Researcher: One residue stands out at this site: the target's only tryptophan, held in a loop beside helices lined with leucine, phenylalanine, methionine and valine. The target is a hydrophobic surface binding protein A-domain-containing protein from Aspergillus, and the binder is a 67-residue minibinder with three helices. Here are the two starting sequences.

Target: MQLKPLVALLTAIPVVTAATSPDTVTINDISNLTNDLKQFDAAIQSWDLQENSSPAQTMKDQANKAVQDLDQTLKDAKKIDSLTPDAQNKLVAGMQEFASVAGDVVKHMAEKQPVSDRGDGYRSLMETSNKATGLFFNELQNSLANKIPQEKVQELSGQLQGLQDGLNKAIA

Starting binder: MLFFLLVSVIFFLVIFVDSLTGNPDLYEQFLDLAEDYKDDVDDNPDDPDSALKELRKNYKEYRKSKK

A model of the two together, with the target as the first chain:
Amino acid sequence: MQLKPLVALLTAIPVVTAATSPDTVTINDISNLTNDLKQFDAAIQSWDLQENSSPAQTMKDQANKAVQDLDQTLKDAKKIDSLTPDAQNKLVAGMQEFASVAGDVVKHMAEKQPVSDRGDGYRSLMETSNKATGLFFNELQNSLANKIPQEKVQELSGQLQGLQDGLNKAIA
Amino acid sequence: MLFFLLVSVIFFLVIFVDSLTGNPDLYEQFLDLAEDYKDDVDDNPDDPDSALKELRKNYKEYRKSKK
């Protein structure tokens, strides 16, 4: 597998001012991801189960944007050399807001499209996705263990468990 | 490490959308992104790497069944 062509880089020039530190940029990227999920959630809540409807198109558009914003977030996060305690607190707070909105999205996805209505292939894919999410959740807890206060680790762990429970319901 | 939460949630969002719309390019882009992130940040290819490989395999089988 080769890296993506550099041509796409030349066409995606940001209008935002330069000279912002990597930790501030990454915090903003997480906020952008959270907004992507909020707009996705609004669309799924208004969705009438018609594939060729305006809410369905908005879900497609917001998923595309979320993947792009995730790619940007991961690229910007690589530039972070170290974090001050203030930056750590802001990152954790941003992650907590993201997790809260994600829980709402998962809950509404399960309400609109129960896995039992979609067939064995979809169920198998969702079960594998839930296993992958559980492994990522464990990895996140392990990487935070010595880097943020234990009180915040426990709070975030509770939010992640709630998200995991929502995903389990979506699969059942 | 902090960003695995983001990856996992976008995972489900992408799968949900692809199941409705048949947008395989989005899912493949996402899996490539997730694998690159894991390789770049962590030299320990434990459970997350094996789960990503299994997910890619299961997705390919799902797409074959849908045409």

What does the starting binder do there?

Modeller: Its first helix carries most of the contact. Binder Leu20 rests against that tryptophan, target Trp47, while Phe3, Leu6, Ile10 and Leu13 line up along target residues such as Leu33, Leu70 and Phe98. Helices 2 and 3 add flanking contacts, including a salt bridge from binder Asp40 to target Lys78. Everything here, shapes and effects alike, is computed from predicted structures and judged at the interface; nothing is measured.

Researcher: The first candidate is F4I, near the start of helix 1. What does Phe4 touch, and does isoleucine serve as well?

Modeller: Phe4 sits against target Phe136. The predicted effect is neutral, so the starting design remains the running best. The model does not place Ile4 reliably, so the contacts cannot say how an aromatic ring and a branched aliphatic chain come out level.

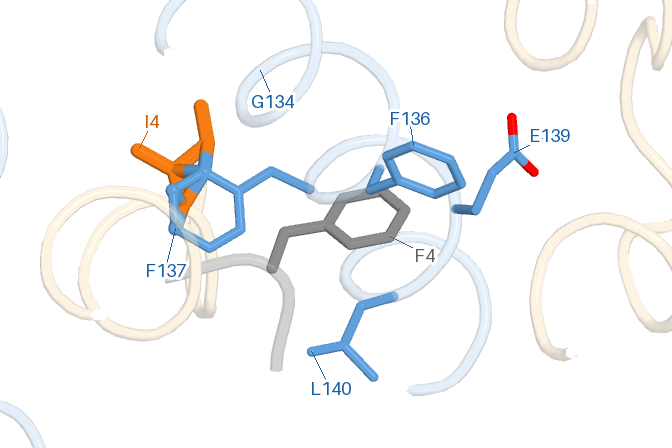
Close-up of F4I beside target Phe136, Phe137 and Leu140, with the old side chain in gray, the new one in orange and the target's residues in blue. Each close-up shows one of several predicted models, with close polar atoms joined by dashes; the text goes by what most predictions agree on, which may be fewer bonds.

Researcher: Next is L2Y/L5Y, two tyrosines on helix 1. Leu2 touches target Leu91, Leu140 and Leu144, and Leu5 touches Met95, Phe98 and Leu160. Does the site accept them?

Modeller: The modelled interaction is about as strong as before, and the running best stays put. Tyr2 keeps only a contact with target Ser143. Tyr5 holds Met95, Phe98 and Leu160, adds Phe137 and Leu140, and its side chain hydrogen-bonds to the backbone of Met95. Perhaps the gain at 5 offsets the loss at 2, but the pair cannot be separated.

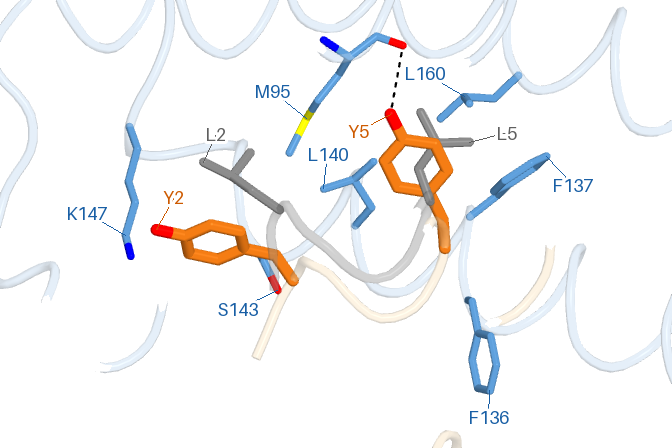
Close-up of L2Y/L5Y with target Met95, Phe137, Leu140, Ser143 and Leu160.

Researcher: Then V7M/L55A. Val7 on helix 1 meets target Leu70, and Leu55 on helix 3 meets Thr128 and Ser129. One side chain grows and the other shrinks. What follows?

Modeller: No real shift is predicted, and the starting design is still the one to beat. Neither Met7 nor Ala55 has a dependable position in the model, so there are no new contacts to interpret.

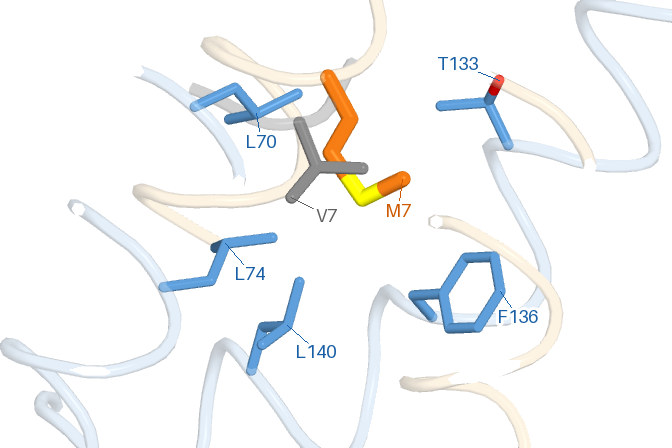
Close-up of V7M with target Leu70, Leu74, Phe136 and Leu140.

Researcher: F12N/D42P comes next. What do those residues do before the change?

Modeller: Phe12, on helix 1, lies against target Met126, Ser129, Asn130 and Leu167. Asp42, in a loop, has no lasting contact with the target. The candidate is predicted to bind about equally well, so it isn't carried forward. Asn12 and Pro42 are both poorly resolved, which leaves the result unexplained.

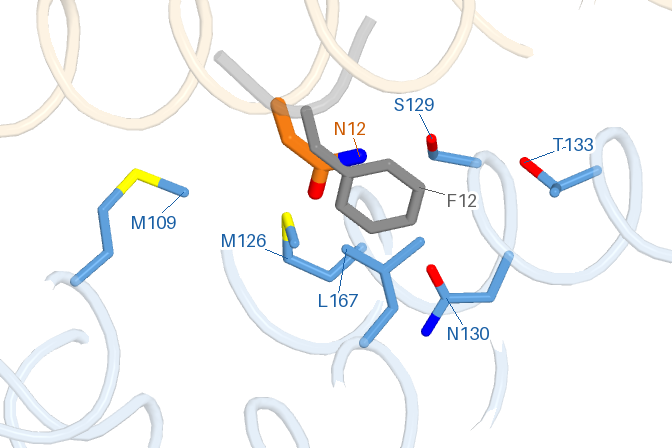
Close-up of F12N with target Met126, Ser129, Asn130 and Leu167.

Researcher: Now L6V/F11M, both on helix 1. Leu6 reaches target Leu33, Leu70, Met95 and Phe98, while Phe11 has no steady partner. How does the pair fare?

Modeller: It is predicted to improve binding by a large margin and becomes the running best. Val6 keeps Leu33 and Phe98 but gives up Leu70 and Met95; Met11 now rests on target Ser129. Fewer contacts at 6 and one more at 11 hardly account for so large a gain, and nothing shows which change matters more.

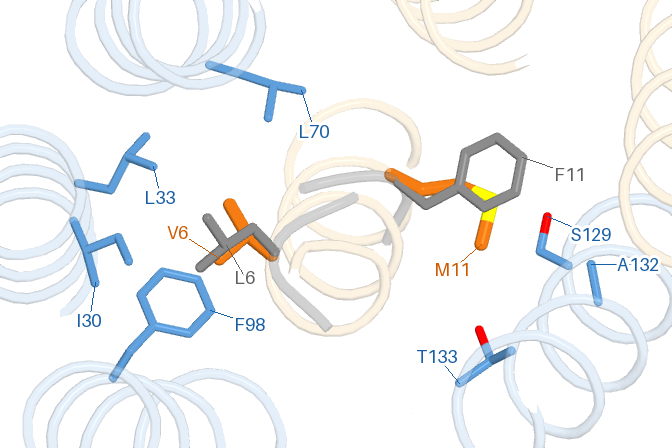
Close-up of L6V/F11M with target Leu33, Leu70, Phe98 and Ser129.

Researcher: On that new background, take A51R/N58Y in helix 3. Ala51 touches target Ala132, and Asn58 hydrogen-bonds to Thr128. Do larger side chains help?

Modeller: The predicted effect is negative, and the L6V/F11M design stays in front. Arg51 does spread over Ala132, Leu135 and Phe136, and Tyr58 touches Ser124, Leu125 and Thr128, but the hydrogen bond to Thr128 is gone. A likely reason is polarity: a charge placed among nonpolar residues, a lost hydrogen bond, or both.

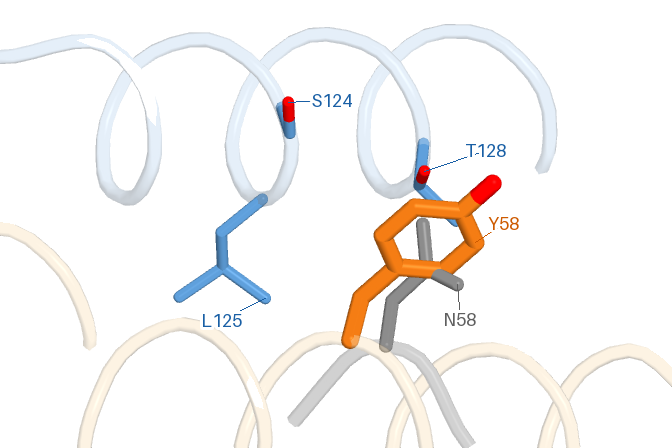
Close-up of N58Y with target Ser124, Leu125 and Thr128.

Researcher: L55V trims one carbon from a helix 3 residue that sits on target Thr128, Ser129 and Ala132. Is that enough to matter?

Modeller: Apparently not: the modelled interaction holds level, and the running best is unchanged. Val55 keeps Thr128 alone of the three. The smaller side chain plausibly reaches less, yet the loss seems to cost little.

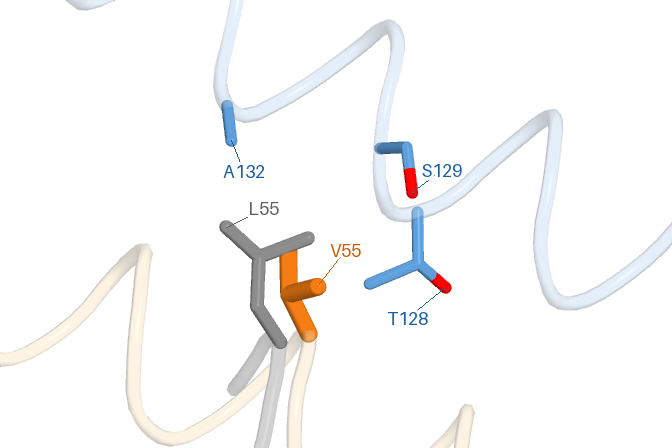
Close-up of L55V with target Thr128, Ser129 and Ala132.

Researcher: Back to position 12 with F12P. Phe12 still covers target Met126, Ser129, Asn130 and Leu167, and proline is an unusual residue inside a helix. What is predicted?

Modeller: The modelled interaction gets stronger, and this candidate becomes the running best. Pro12 retains Met126 and Leu167, the two nonpolar partners, and drops Ser129 and Asn130. It seems the full bulk of phenylalanine isn't needed here, though the contacts don't show why proline comes out ahead.

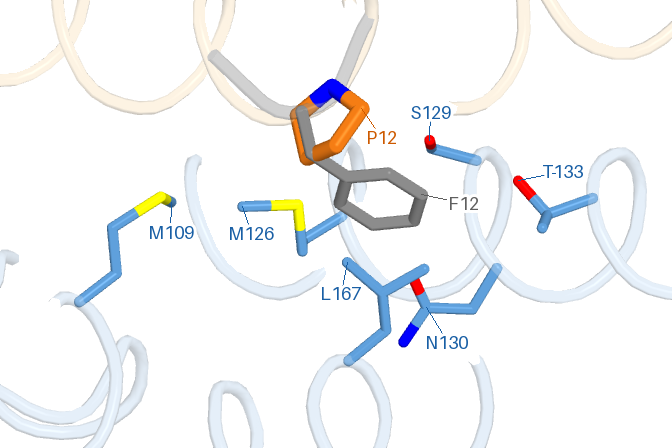
Close-up of F12P with target Met126, Ser129, Asn130 and Leu167.

Researcher: What about a proline at position 5, L5P? Leu5 now touches target Met95, Phe98 and Leu140.

Modeller: This one is predicted to impair binding severely, so the F12P design remains the running best. Pro5 keeps Leu140 and picks up Leu160, but loses Met95 and Phe98. Farther away, Tyr37 on helix 2 also loses its hydrogen bond to the backbone of target Asp71. The likeliest local cause is that proline's short ring replaces leucine's longer chain.

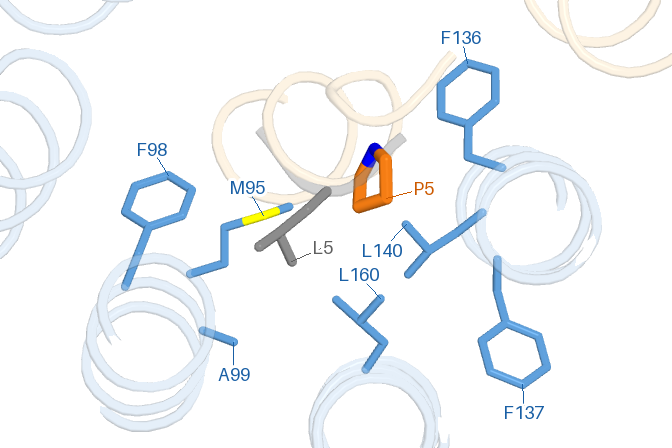
Close-up of L5P with target Met95, Phe98, Leu140 and Leu160.

Researcher: The next candidate is L2T/I10T, which puts two threonines on helix 1. What are they replacing?

Modeller: Leu2 lies on target Ile30, Thr73 and Met95, and Ile10 on Ala66 and Leu70. Binding is predicted to weaken, and the running best stands. Thr2 finds only Ala77, and Thr10 just grazes Leu70. Threonine is smaller and more polar, so it probably covers this greasy surface less well, although the two changes can't be ranked.

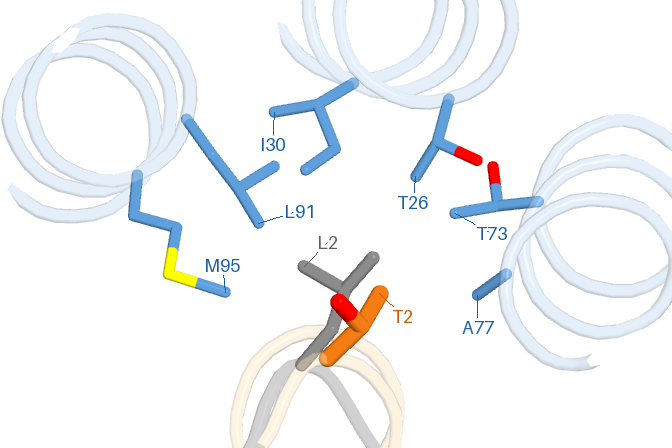
Close-up of L2T with target Ile30, Thr73, Ala77 and Met95.

Researcher: S19T/A51V adds a methyl group at the end of helix 1 and a larger nonpolar side chain on helix 3. Ser19 touches target Tyr122, and Ala51 touches Phe136. Does it help?

Modeller: The predicted effect is positive, and the candidate takes over as the running best. Thr19 stays on Tyr122 and hydrogen-bonds to target Arg118, while Val51 covers Ala132, Leu135 and Phe136. Better nonpolar cover at 51 and the polar contact at 19 are both plausible contributors; neither is tested alone.

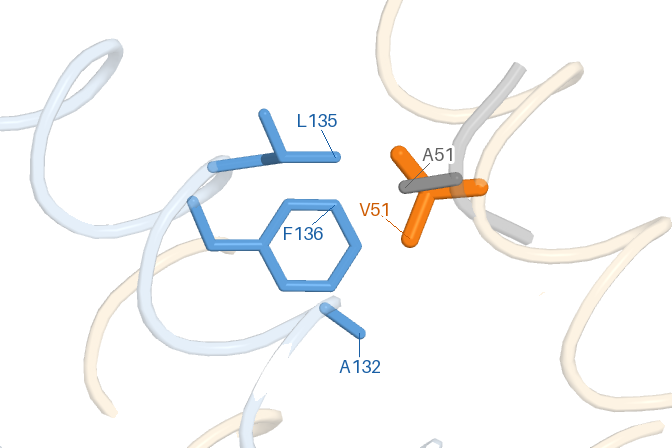
Close-up of A51V with target Ala132, Leu135 and Phe136.

Researcher: Y62F removes a single hydroxyl from helix 3. Tyr62 rests on target Gly121 and Leu125. How much can that matter?

Modeller: A great deal, according to the prediction: binding is far weaker, and the S19T/A51V design is retained. Yet Phe62 still touches Gly121 and Leu125, and even gains Tyr122. No hydrogen bond from Tyr62 to the target is seen beforehand, so the local contacts don't explain the drop.

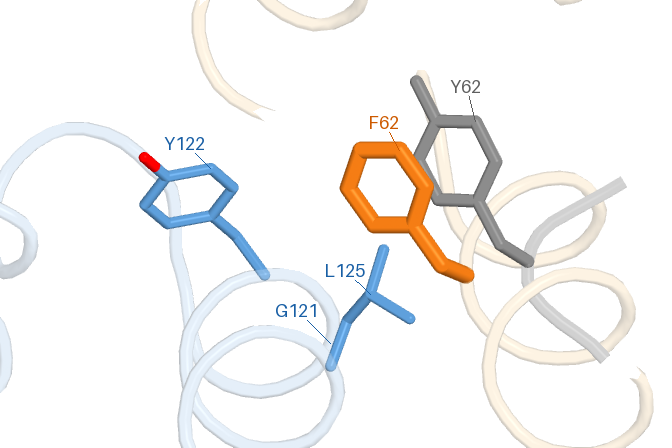
Close-up of Y62F with target Gly121, Tyr122 and Leu125.

Researcher: In F4G/I15T, two helix 1 residues shrink. Phe4 now covers target Phe136, Glu139 and Leu140, and Ile15 covers Tyr122, Leu125 and Met126. What happens?

Modeller: The modelled interaction gets much weaker, leaving the running best as it is. Gly4 has almost nothing left on Phe136. Thr15 keeps Leu125 and Met126 and gains a hydrogen bond to Ser129. Losing the whole side chain at 4 is a reasonable suspect, but the pair doesn't prove it.

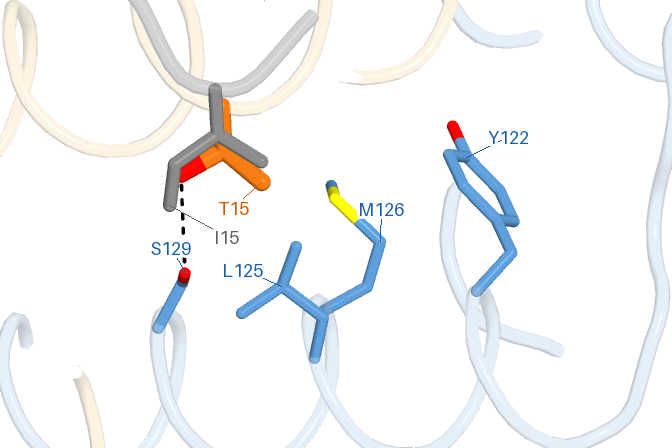
Close-up of I15T with target Tyr122, Leu125, Met126 and Ser129.

Researcher: Q29K/P48L touches quieter places. Gln29 on helix 2 has no steady target contact, and Pro48 on helix 3 only grazes Phe136. Any effect?

Modeller: The predicted effect is negligible, and the running best is kept. Leu48 settles more fully on Phe136, but Lys29 still finds no partner. Elsewhere Phe3 lets go of Phe136, so one contact may simply replace another.

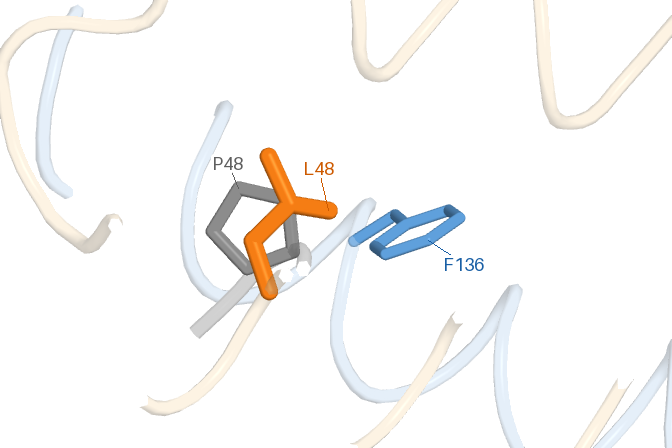
Close-up of P48L with target Phe136.

Researcher: Y62F returns here with a loop change, as Y62F/K66Q. Tyr62 has the same partners, Gly121 and Leu125, and Lys66 has none. Does the companion alter the picture?

Modeller: No, the candidate is again predicted to impair binding badly, and it is set aside. Neither Phe62 nor Gln66 is placed dependably. Since Y62F alone gives a similarly large loss on this same background, it may account for much of this one, but the mechanism stays open.

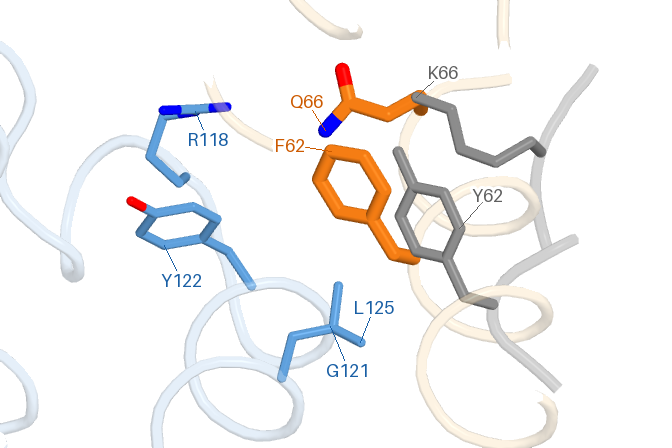
Close-up of Y62F/K66Q with target Arg118, Gly121, Tyr122 and Leu125.

Researcher: F4G/L5P alters two neighbours. Phe4 covers target Phe136, Glu139 and Leu140; Leu5 covers Met95, Phe98 and Leu140. What does the model say?

Modeller: Much weaker binding is predicted, so the running best holds. Gly4 has no lasting contact, and Pro5 touches Phe137 and Leu160 in place of all three former partners. The lost nonpolar cover is a likely cause. L5P alone is also strongly negative on an earlier background, but how much Gly4 adds is unclear.

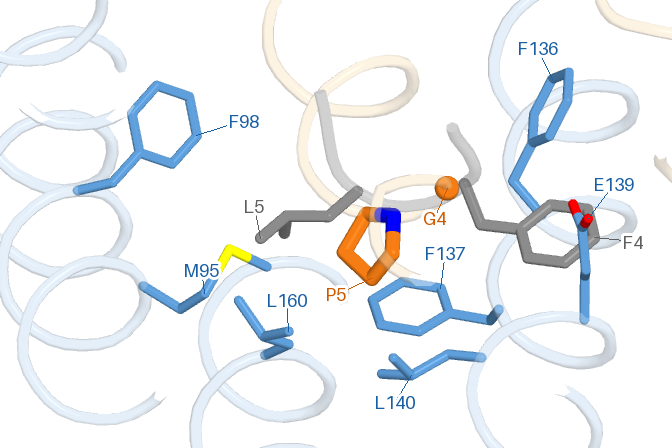
Close-up of F4G/L5P with target Met95, Phe98, Phe136, Phe137 and Leu140.

Researcher: M1S/V41T swaps two nonpolar residues for small polar ones. Met1 lies on target Leu91, Leu140 and Leu144; Val41, in a loop, has no steady contact. Is the very first residue important?

Modeller: The candidate is predicted to bind far less well, and the running best survives. Neither new side chain has a trustworthy position. Serine is too small and polar to replace methionine on three leucines, which may be the reason, though V41T travels with it.

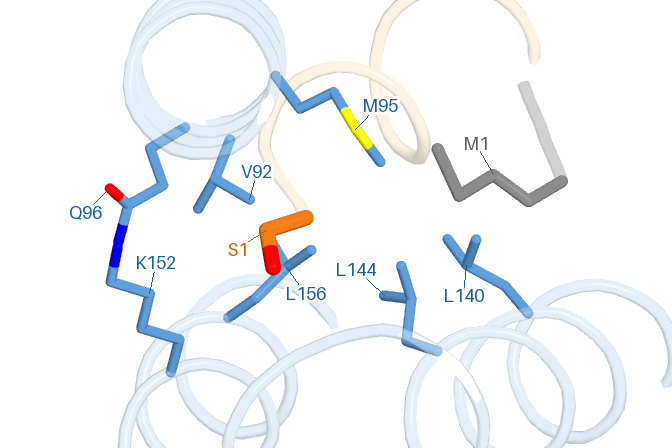
Close-up of M1S, laid onto the earlier design's pose, with target Met95, Leu140 and Leu144.

Researcher: And P48L by itself, without the lysine? Pro48 still only grazes target Phe136.

Modeller: Again there is no meaningful predicted difference, and the running best is not replaced. Leu48 rests on Phe136, while Phe3 loses that same residue and Phe30 loses Val67. The larger side chain seems to gain locally about what is given up elsewhere.

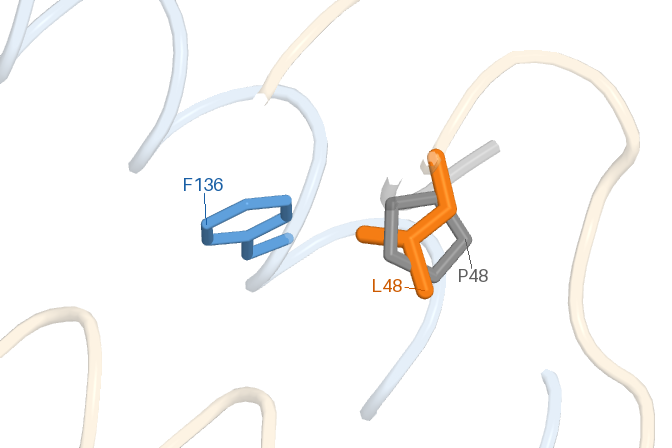
Close-up of P48L alone with target Phe136.

Researcher: Which design finishes as the overall best?

Modeller: The one carrying L6V/F11M, F12P and S19T/A51V. Its interface is predicted with confidence, and its computed binding is far better than the starting design's.

Final binder: MLFFLVVSVIMPLVIFVDTLTGNPDLYEQFLDLAEDYKDDVDDNPDDPDSVLKELRKNYKEYRKSKK

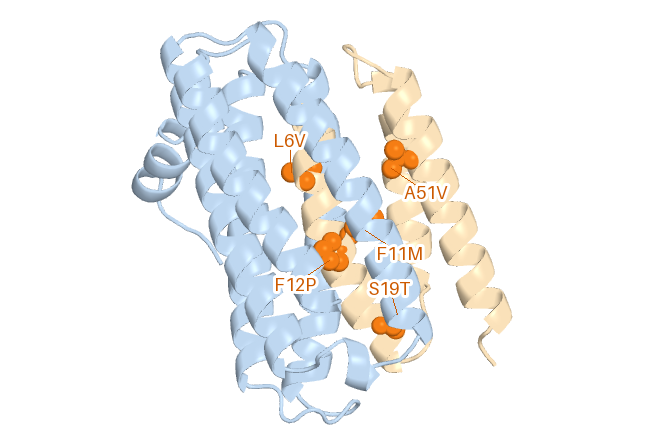
The whole final complex, target in pale blue and binder in pale orange, with the side chains that differ from the start, at 6, 11, 12, 19 and 51, shown as orange spheres.

Researcher: So what does this target want from a binder?

Modeller: The predictions favor a nonpolar first helix. Leu5 should keep its reach to target Met95 and Phe98: proline there is strongly negative, whereas tyrosine is tolerated in a pair. Met1, Leu2 and Ile10 also appear to want nonpolar side chains, though their polar replacements come only in pairs. Position 4 accepts isoleucine, while glycine appears only in strongly negative pairs. Valine at 6 and methionine at 11 are favored together, and proline at 12 is favored on its own.

Researcher: And the other helices?

Modeller: On helix 3, keep Tyr62, even though its importance isn't explained. Medium nonpolar Val51 suits target Ala132, Leu135 and Phe136, whereas arginine there belongs to a losing pair. Asn58 is worth keeping for its hydrogen bonds to Ser124 and Thr128. Positions 48 and 55 are forgiving. At the edges, polar groups have matching partners: Thr19 with Arg118, Tyr37 with Asp71, and Asp40 with Lys78, though the last two are never varied. Avoid adding negative charge near target Glu139, where binder Asp47 already sits close. Above all, avoid shrinking or polarizing the residues that cover the greasy centre.